Fitting a nanobody to the toxin RelG

The target, the toxin RelG from Actinomycetes, presents a chemically mixed site. A loop and a short strand run beside helices, and nonpolar side chains lie among charged ones. A binder must cover the greasy surface without stranding the polar groups that it takes away from water. Every structure and outcome here is a computed prediction, untested by experiment.

The target sequence is: MTSNEPYQVRFQSAARRAISQRLPESVAAAVLEFCAGTLAANPYRVGRCLFGPLTGCHGARRGTYRIIYRIEENTHTVHVLDVDHRADIYRSS

The starting nanobody is: QVQLVESGGGLVQAGGSLRLSCAASGFTLSNAVTHWYRQAPGKEREWVAAIGSSGSFIHYADSVKGRFTISRDNAKNTVYLQMNSLKPEDTAVYYCNVNRYSIKKLLENYWGQGTQVTVSS

Predicted complex (target, then binder):
Amino acid sequence: MTSNEPYQVRFQSAARRAISQRLPESVAAAVLEFCAGTLAANPYRVGRCLFGPLTGCHGARRGTYRIIYRIEENTHTVHVLDVDHRADIYRSS
Amino acid sequence: QVQLVESGGGLVQAGGSLRLSCAASGFTLSNAVTHWYRQAPGKEREWVAAIGSSGSFIHYADSVKGRFTISRDNAKNTVYLQMNSLKPEDTAVYYCNVNRYSIKKLLENYWGQGTQVTVSS
């Protein structure tokens, strides 16, 4: 089995503002736990590629929130770009 | 001061069992994600398992699924790795890694000094 070393996680300014200011405290804590655990462990499996203006990024759904991130393999780092409140891209009723 | 101290390593025969402990001081594991890593001589560090702050999630590397169990005792502020059916390939220094999270500081990463596990054939 190939090593699945968890990625380093870094937060860009929009994500930092969301966590520290915009999101309810319980949601912010849940986002941080997800980033430090599940997202870091397997960022390709917990989210999906995004398209359009967000091409090259991934989105992972957590309840009614979506964590937007980019994977940088050269540094083994997940860059968390933003956390937004969107209906997910799955249009099932 | 934050400290992580691993213990429970040692020499064991193949097929045997060991339980590793990672005791935290200077903070509570209730606001942290805890990982176990291992590193054999001459190899890259390998992730082994992870547990969320309240046991909200548990994940394992494929190479250890079914043999290793991660758990936490909040009263003792300690995370355990129960290792069963040990193989010579499990020989490594095992490290505890903690990602402490808070809204103010986001993520803080801490490493223990490691505990040696040696599995003889």
């Amino acid at each position: 089995m190939t090593s699945n070393e968890p990625y380093q996680v870094r937060f860009q300014s929009a994500a930092r503002r969301a966590i520290s200011q915009r999101l309810p405290e319980s949601v912010a804590a849940a986002v941080l736990e997800f980033c430090a655990g599940t997202l870091a462990a397997n960022p390709y499996r917990v989210g999906r590629c995004l398209f359009g203006p967000l091409t090259g990024c991934h989105g992972a759904r957590r309840g009614t929130y979506r964590i937007i991130y980019r994977i940088e393999e050269n540094t083994h780092t997940v860059h968390v770009l933003d956390v937004d409140h969107r209906a997910d891209i799955y249009r099932s009723s | 001061q934050v400290q992580l101290v691993e213990s429970g390593g040692g020499l064991v025969q193949a097929g045997g069992s060991l339980r590793l402990s990672c005791a935290a001081s200077g903070f509570t594991l209730s606001n942290a994600v805890t990982h176990w890593y291992r590193q054999a001589p001459g190899k890259e560090r390998e992730w082994v398992a992870a547990i969320g702050s309240s046991g909200s999630f548990i994940h394992y590397a494929d190479s250890v699924k079914g043999r290793f169990t991660i758990s936490r005792d909040n009263a003792k502020n300690t995370v355990y790795l129960q290792m069963n059916s040990l193989k010579p390939e499990d020989t490594a220094v095992y490290y505890c890694n903690v990602n402490r999270y808070s809204i103010k500081k986001l993520l803080e990463n801490y490493w223990g000094q490691g505990t040696q596990v040696t599995v003889s054939s």

Numbering is sequential along each chain and follows no antibody scheme. Edits are always to the binder, whose recognition loops are CDR1, CDR2 and CDR3. The starting design serves as the current lead until a variant surpasses it.

The first round changes Phe57 to His in CDR2 and Tyr101 to Asn in CDR3, and the prediction is a regression from the current lead. Phe57 lies against target Glu33 and Gly37; histidine keeps Gly37 and hydrogen-bonds to target Thr38. Tyr101 covers target Leu32 and Glu33, whereas asparagine only grazes Leu32. Lost nonpolar surface may be the cost, but the pose also shifts, and neither edit can be blamed alone.

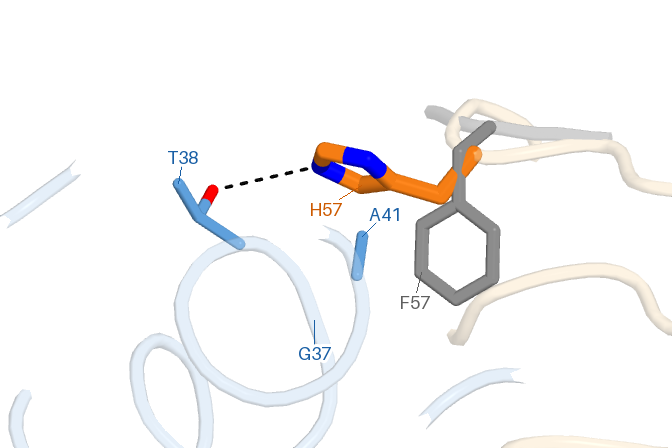
Phe57 to His near target Gly37, Thr38 and Ala41, with the old binder laid onto the new pose, the old side chain gray, the new one orange and target residues blue. In every panel, a dashed line is a polar contact in that particular model; a bond that most other predictions lack is treated as absent in the text.

The His59 to Ser edit in CDR2 boosts predicted affinity. Histidine leans on target Thr38 and hydrogen-bonds to it, while serine bonds to the backbone of target Asn4. The binder shifts, bringing its Ala50 and Phe57 against target Pro6 and its Tyr37 into a hydrogen bond with target Glu5, while loosening its hold on target Glu33. The gain may owe more to this reseating than to serine itself. Ser59 is carried forward.

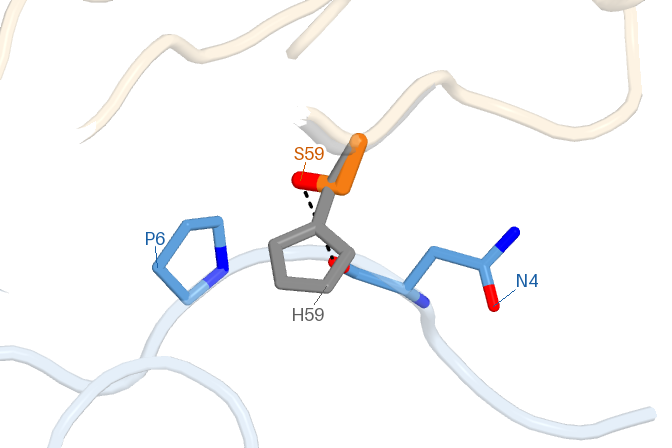
His59 to Ser near target Asn4 and Pro6, with the old binder laid onto the new pose.

With Val33 to Phe in CDR1 and Tyr101 to Val, the variant is predicted to bind more weakly than the current lead. Phenylalanine extends position 33 from target Ala36 to Glu33 and Gly37 as well. Valine at 101 keeps target Leu32 but gives up Ala36, and binder Ser59 loses its hydrogen bond. A ring added in one place does not seem to repay a ring removed from another, though the effects cannot be separated.

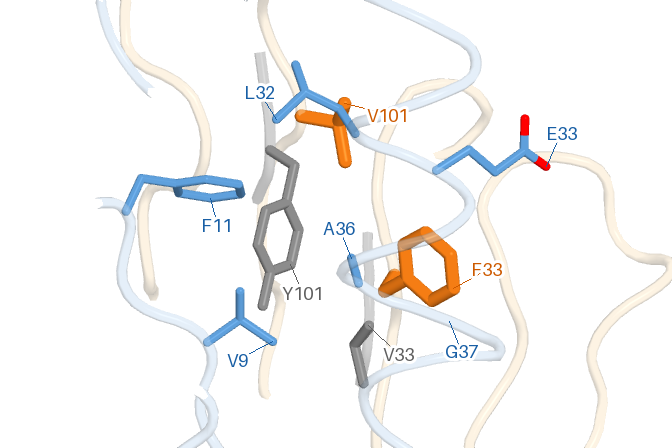
Val33 to Phe and Tyr101 to Val among target Val9, Phe11, Leu32, Glu33, Ala36 and Gly37.

After Leu107 to Tyr in CDR3, predicted affinity is greatly improved. Leucine hardly reaches target Val9, but tyrosine rests against Arg10 on the same strand, and a flat ring is a good partner for an arginine side chain. In CDR2, binder Ser53 gains a backbone-to-backbone hydrogen bond with target Ala36, and binder Ser54 bonds to target Glu33. The tyrosine probably helps seat the whole interface, and it joins the lead.

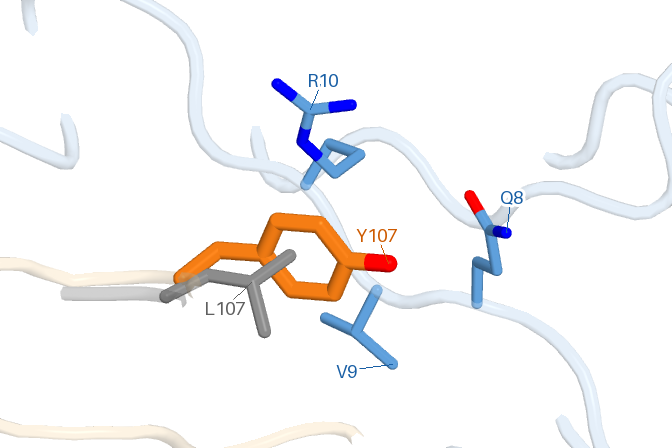
Leu107 to Tyr beside target Gln8, Val9 and Arg10.

The next round takes Val33 to Ile, with essentially no predicted change from the current lead. Both branched side chains meet target Ala36, and the extra carbon finds no new partner. Valine stays.

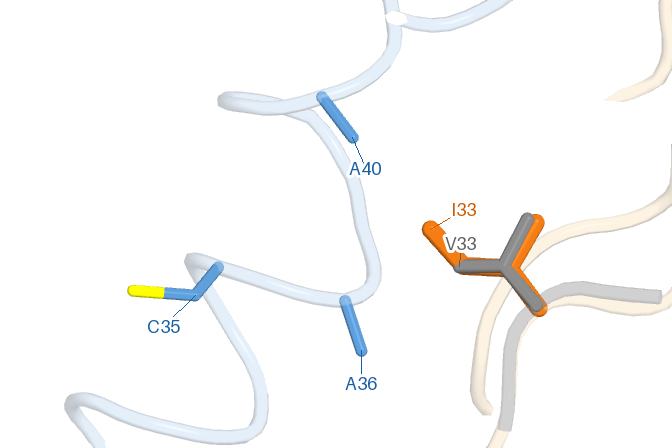
Val33 to Ile near target Cys35, Ala36 and Ala40.

The Ile103 to Leu edit in CDR3 spares predicted affinity. Both isomers lie on the helix bearing target Ala28 and Leu32. Leucine also reaches target Glu25, while binder Ser54 loses its bond to target Glu33. This patch appears indifferent to where the side chain branches, and isoleucine is retained.

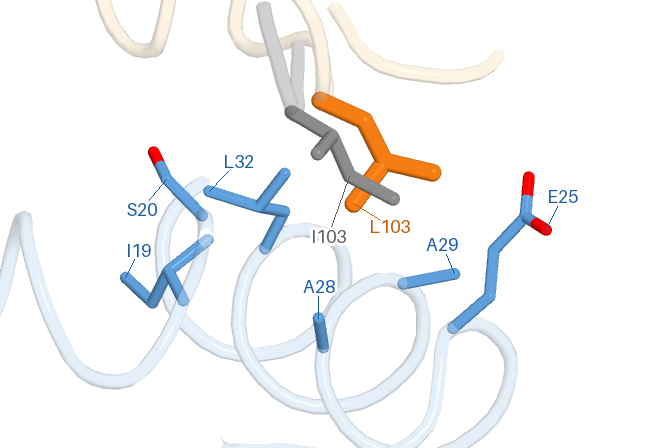
Ile103 to Leu among target Ile19, Ser20, Glu25, Ala28, Ala29 and Leu32.

With Asn31 to His in CDR1, the variant and the current lead are expected to bind about equally. Asparagine just brushes target Ala36, whereas histidine touches and hydrogen-bonds to target Glu33. The new bond may merely replace one that the carboxylate makes with water. The edit is set aside.

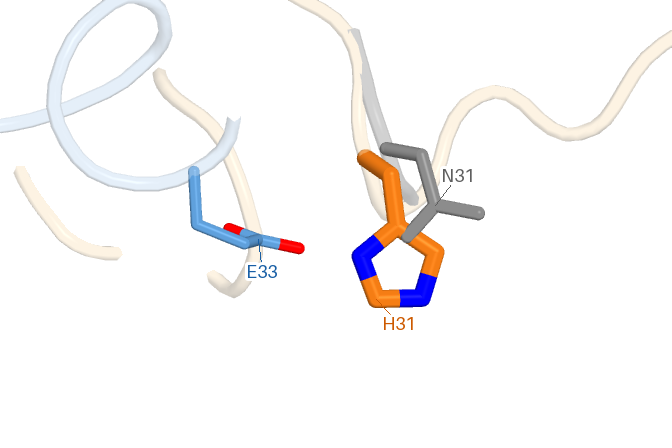
Asn31 to His beside target Glu33.

After Asn31 to Ser together with Ser59 to His, predicted affinity is about unchanged. Position 31 remains marginal to target Ala36. Histidine at 59 now makes the same bond to the target Asn4 backbone as serine and adds contact with Asn4 and Ala41, while binder Asp62 loses its bond to Asn4. In this pose either residue seems able to serve at 59. The lead stands.

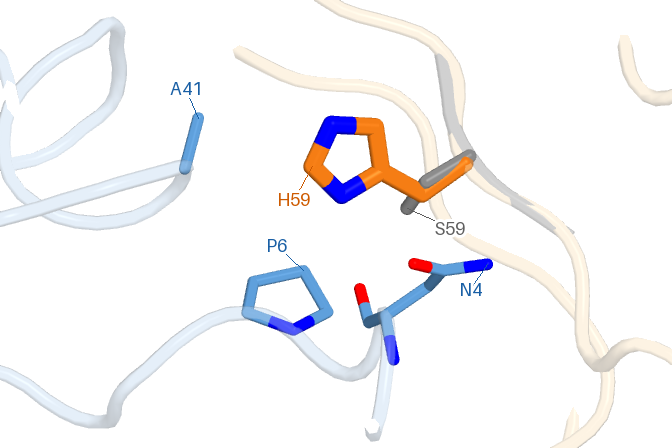
Ser59 to His near target Asn4, Pro6 and Ala41.

Another round pairs Ser59 to His with Ile103 to Leu, and again the prediction shows no real change. Histidine keeps the bond to target Asn4 and reaches Ala41, and leucine adds target Glu25 to Ala28 and Leu32. Broader contact does not necessarily bring an advantage, and neither edit is kept.

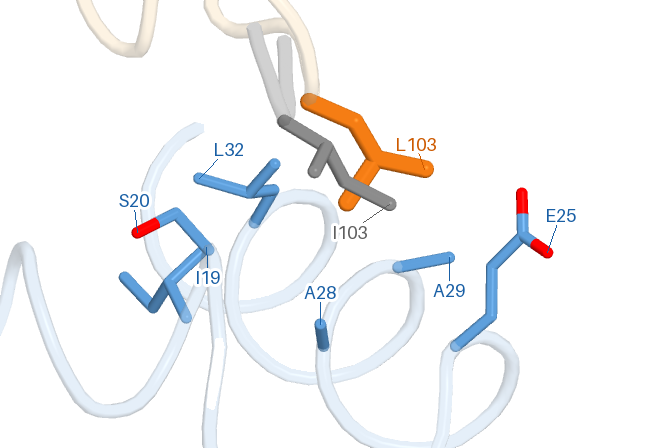
Ile103 to Leu near target Glu25, Ala28 and Leu32, in the variant that also carries Ser59 to His.

The Tyr101 to Asp edit compromises predicted affinity. In the current lead, tyrosine sits between the target's strand and helix, touching Val9, Phe11, Leu32 and Ala36 and hydrogen-bonding to the Val9 backbone. Aspartate retains only Phe11, and binder Ile103 and Leu106 lose contact with target Leu32 and Ile19, respectively. A short, charged group probably leaves this hydrophobic hollow underfilled and pays to shed its water. Tyrosine stays.

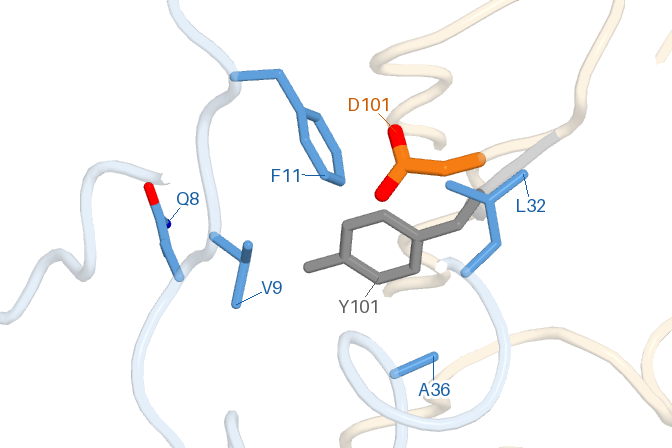
Tyr101 to Asp among target Gln8, Val9, Phe11, Leu32 and Ala36.

With Gly52 to Leu in CDR2, the variant is expected to bind more weakly than the current lead. Glycine makes only glancing contact with target Ala36. Leucine reaches target Pro6, Gly37 and Ala41, but binder Phe57 loses Pro6 and Gly37, and binder Ser54 loses its bond to target Glu33. The added bulk appears to displace neighbours that were already well placed, so glycine remains.

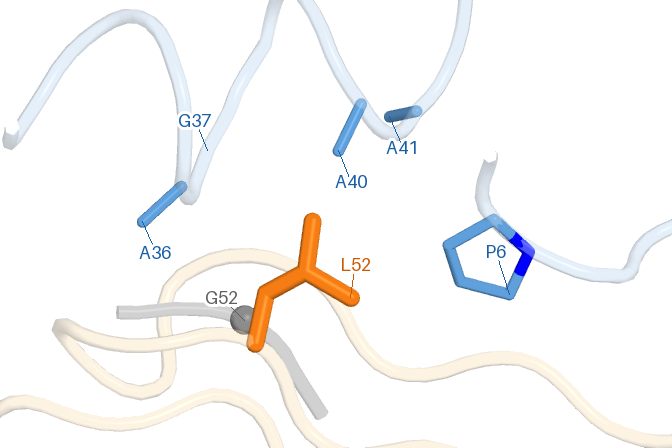
Gly52 to Leu among target Pro6, Ala36, Gly37, Ala40 and Ala41.

After Tyr101 to Met, predicted affinity is reduced. Methionine keeps target Val9, Phe11 and Ala36 and adds Cys35, but loses Leu32 and the bond to the Val9 backbone. Hydrophobicity alone seems insufficient, perhaps because a flexible chain fills the hollow less well than a rigid ring. The edit is dropped.

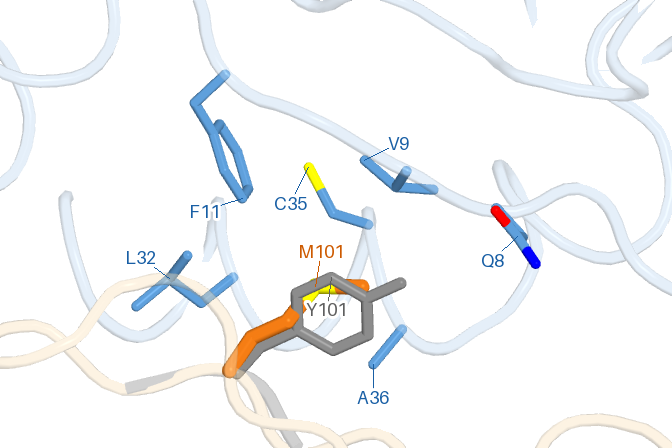
Tyr101 to Met among target Val9, Phe11, Leu32, Cys35 and Ala36.

The following round takes Tyr101 to Phe, with about the same predicted binding as the current lead. The bond to target Val9 disappears with the hydroxyl, yet the ring still meets target Val9, Phe11, Leu32 and Ala36. Set beside aspartate and methionine, this suggests that the aromatic ring matters more than the hydrogen bond. The lead keeps tyrosine.

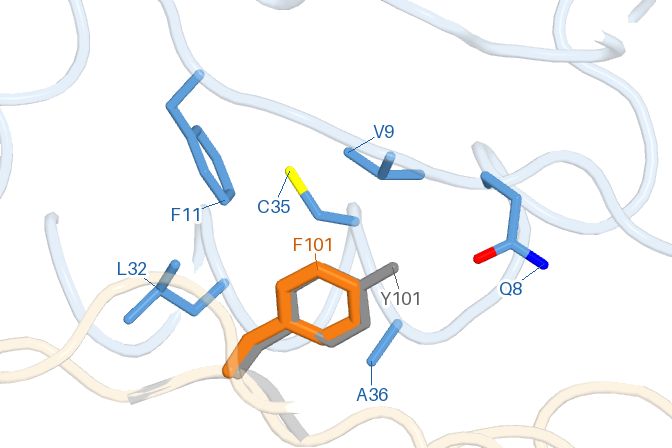
Tyr101 to Phe among target Val9, Phe11, Leu32, Cys35 and Ala36.

Together, Gly52 to Arg and Leu106 to Ile compromise predicted affinity. Isoleucine, in CDR3, preserves leucine's contacts with target Phe11, Arg16 and Ile19. Arginine forms a salt bridge with target Glu33 and spreads over Ala36 and Gly37, but binder Ser53 loses its backbone bond to Ala36 and binder Phe57 leaves Gly37. Crowding at 52 is the likelier cause, given the leucine result there, although this pair does not isolate it. Neither edit is kept.

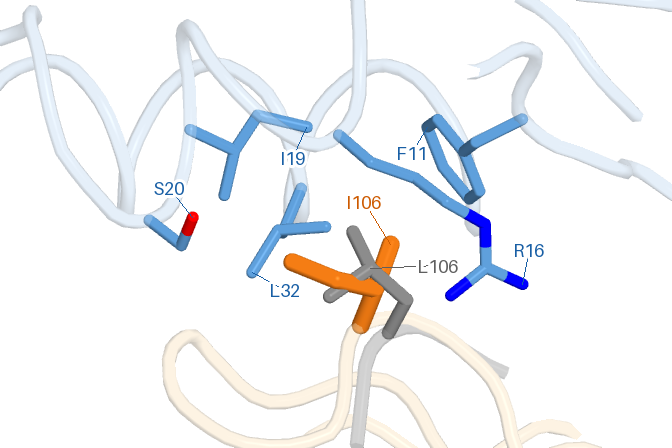
Leu106 to Ile near target Phe11, Arg16, Ile19, Ser20 and Leu32.

With Asn31 to Ser and, in CDR3, Asn99 to Asp, the variant is predicted to bind more tightly than the current lead. Before and after, position 31 only skims target Ala36 and position 99 only skims target Gln8, so their own contacts do not explain the gain. Elsewhere, binder Ser53 adds hydrogen bonds to the backbone of target Glu33 and Ala36, and binder Asp62 releases target Asn4. The effect may be indirect and cannot be assigned to one edit. Both are carried forward.

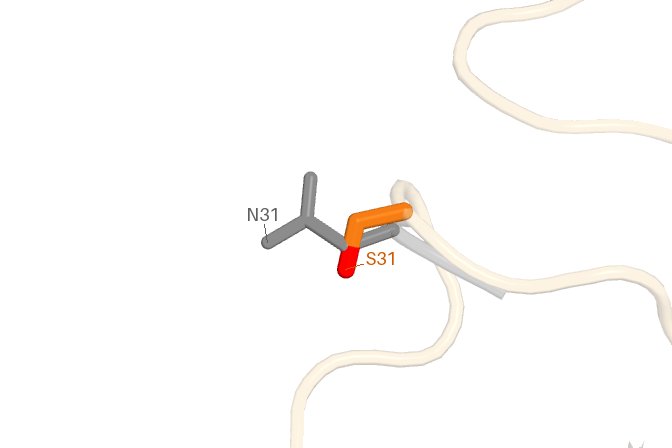
Asn31 to Ser, with no target residue close enough to be drawn.

After Tyr101 to Phe with Leu106 to Val, predicted affinity is roughly unchanged. The ring at 101 again keeps its nonpolar partners without the bond to target Val9, and valine still reaches target Phe11, Arg16 and Ile19. Position 106 apparently tolerates a smaller aliphatic residue. The lead is unaltered.

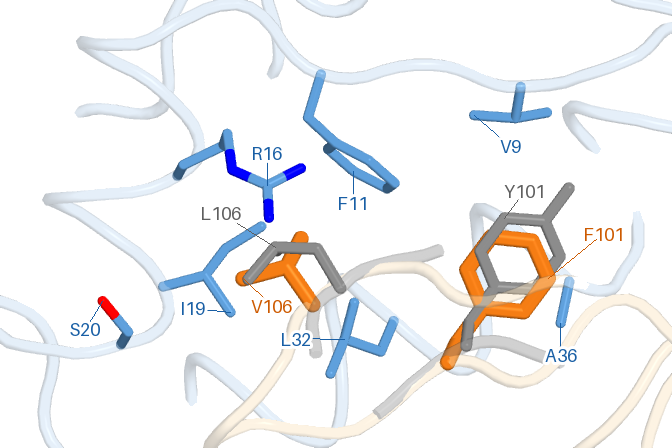
Tyr101 to Phe and Leu106 to Val among target Val9, Phe11, Arg16, Ile19, Leu32 and Ala36.

The next round returns Tyr107 to Leu, and the prediction is a large regression. Tyrosine in the current lead lies along target Gln8 and Arg10 and hydrogen-bonds to Gln8; leucine keeps only Arg10. Binder Tyr101 also loses its bond to target Val9, and binder Ser53 its side-chain bonds to the backbone of target Glu33 and Ala36. This reversal supports the idea that Tyr107 steadies contacts well beyond its own, and it stays.

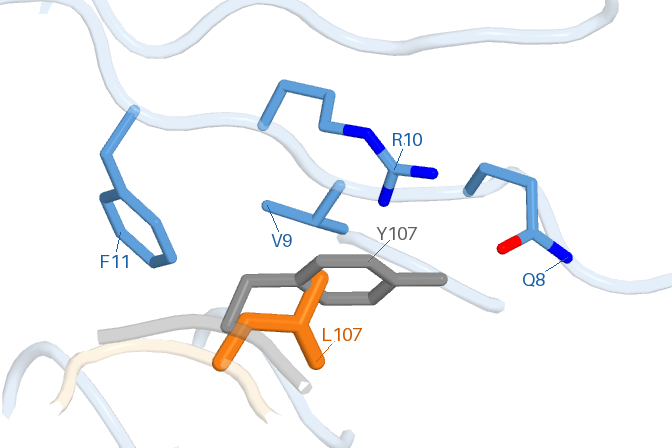
Tyr107 to Leu beside target Gln8, Val9, Arg10 and Phe11.

Combining Ser56 to Asn in CDR2 with Ser102 to Pro in CDR3 lowers predicted affinity. Asparagine turns a faint contact with target Gly37 into a firmer one, while proline, like serine, scarcely meets target Leu32. Binder Ser53 again loses its side-chain bonds to the backbone of target Glu33 and Ala36. Either a larger neighbour or a stiffened CDR3 could disturb the fit, and both edits are discarded.

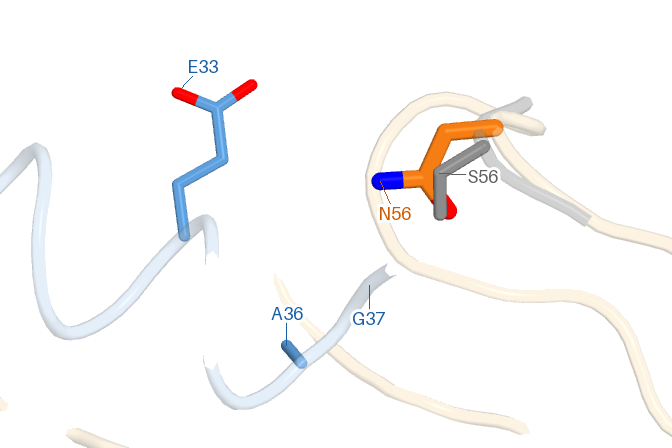
Ser56 to Asn near target Glu33, Ala36 and Gly37.

The best design overall carries Asn31 to Ser, His59 to Ser, Asn99 to Asp and Leu107 to Tyr. It is predicted to bind far better than the start, and its interface is modelled with confidence.

Its sequence is: QVQLVESGGGLVQAGGSLRLSCAASGFTLSSAVTHWYRQAPGKEREWVAAIGSSGSFISYADSVKGRFTISRDNAKNTVYLQMNSLKPEDTAVYYCNVDRYSIKKLYENYWGQGTQVTVSS

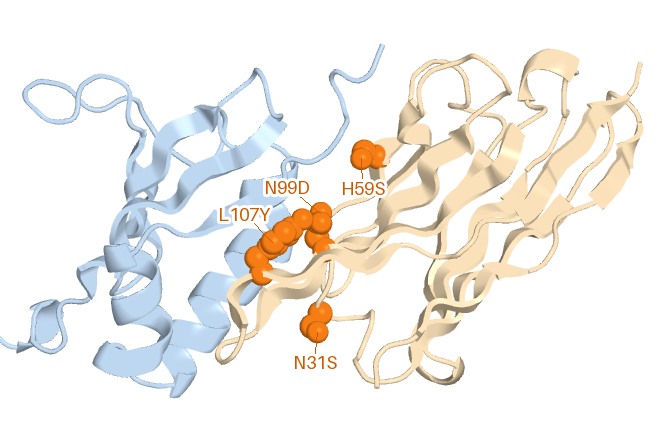
The whole final complex, with the target pale blue, the binder pale orange and the side chains that differ from the start as orange spheres.

Against RelG, the predictions favor aromatic residues at two CDR3 positions: tyrosine at 107, along target Gln8 and Arg10, and tyrosine or phenylalanine at 101, in the hollow formed by target Val9, Phe11, Leu32 and Ala36. Aliphatic residues suffice at binder 33, 103 and 106, with some freedom of shape. In CDR2 they favor glycine at 52, leaving room for Ser53 and Ser54 to hydrogen-bond to the target helix and for Phe57 to cover target Pro6 and Gly37. Serine or histidine at 59 can engage the target Asn4 backbone, and binder Ser31 and Asp99 are favored as a pair, for uncertain reasons. The predictions argue against leucine at 107, a nonaromatic residue at 101 and bulk at 52, and against accepting a new contact at the expense of those already made.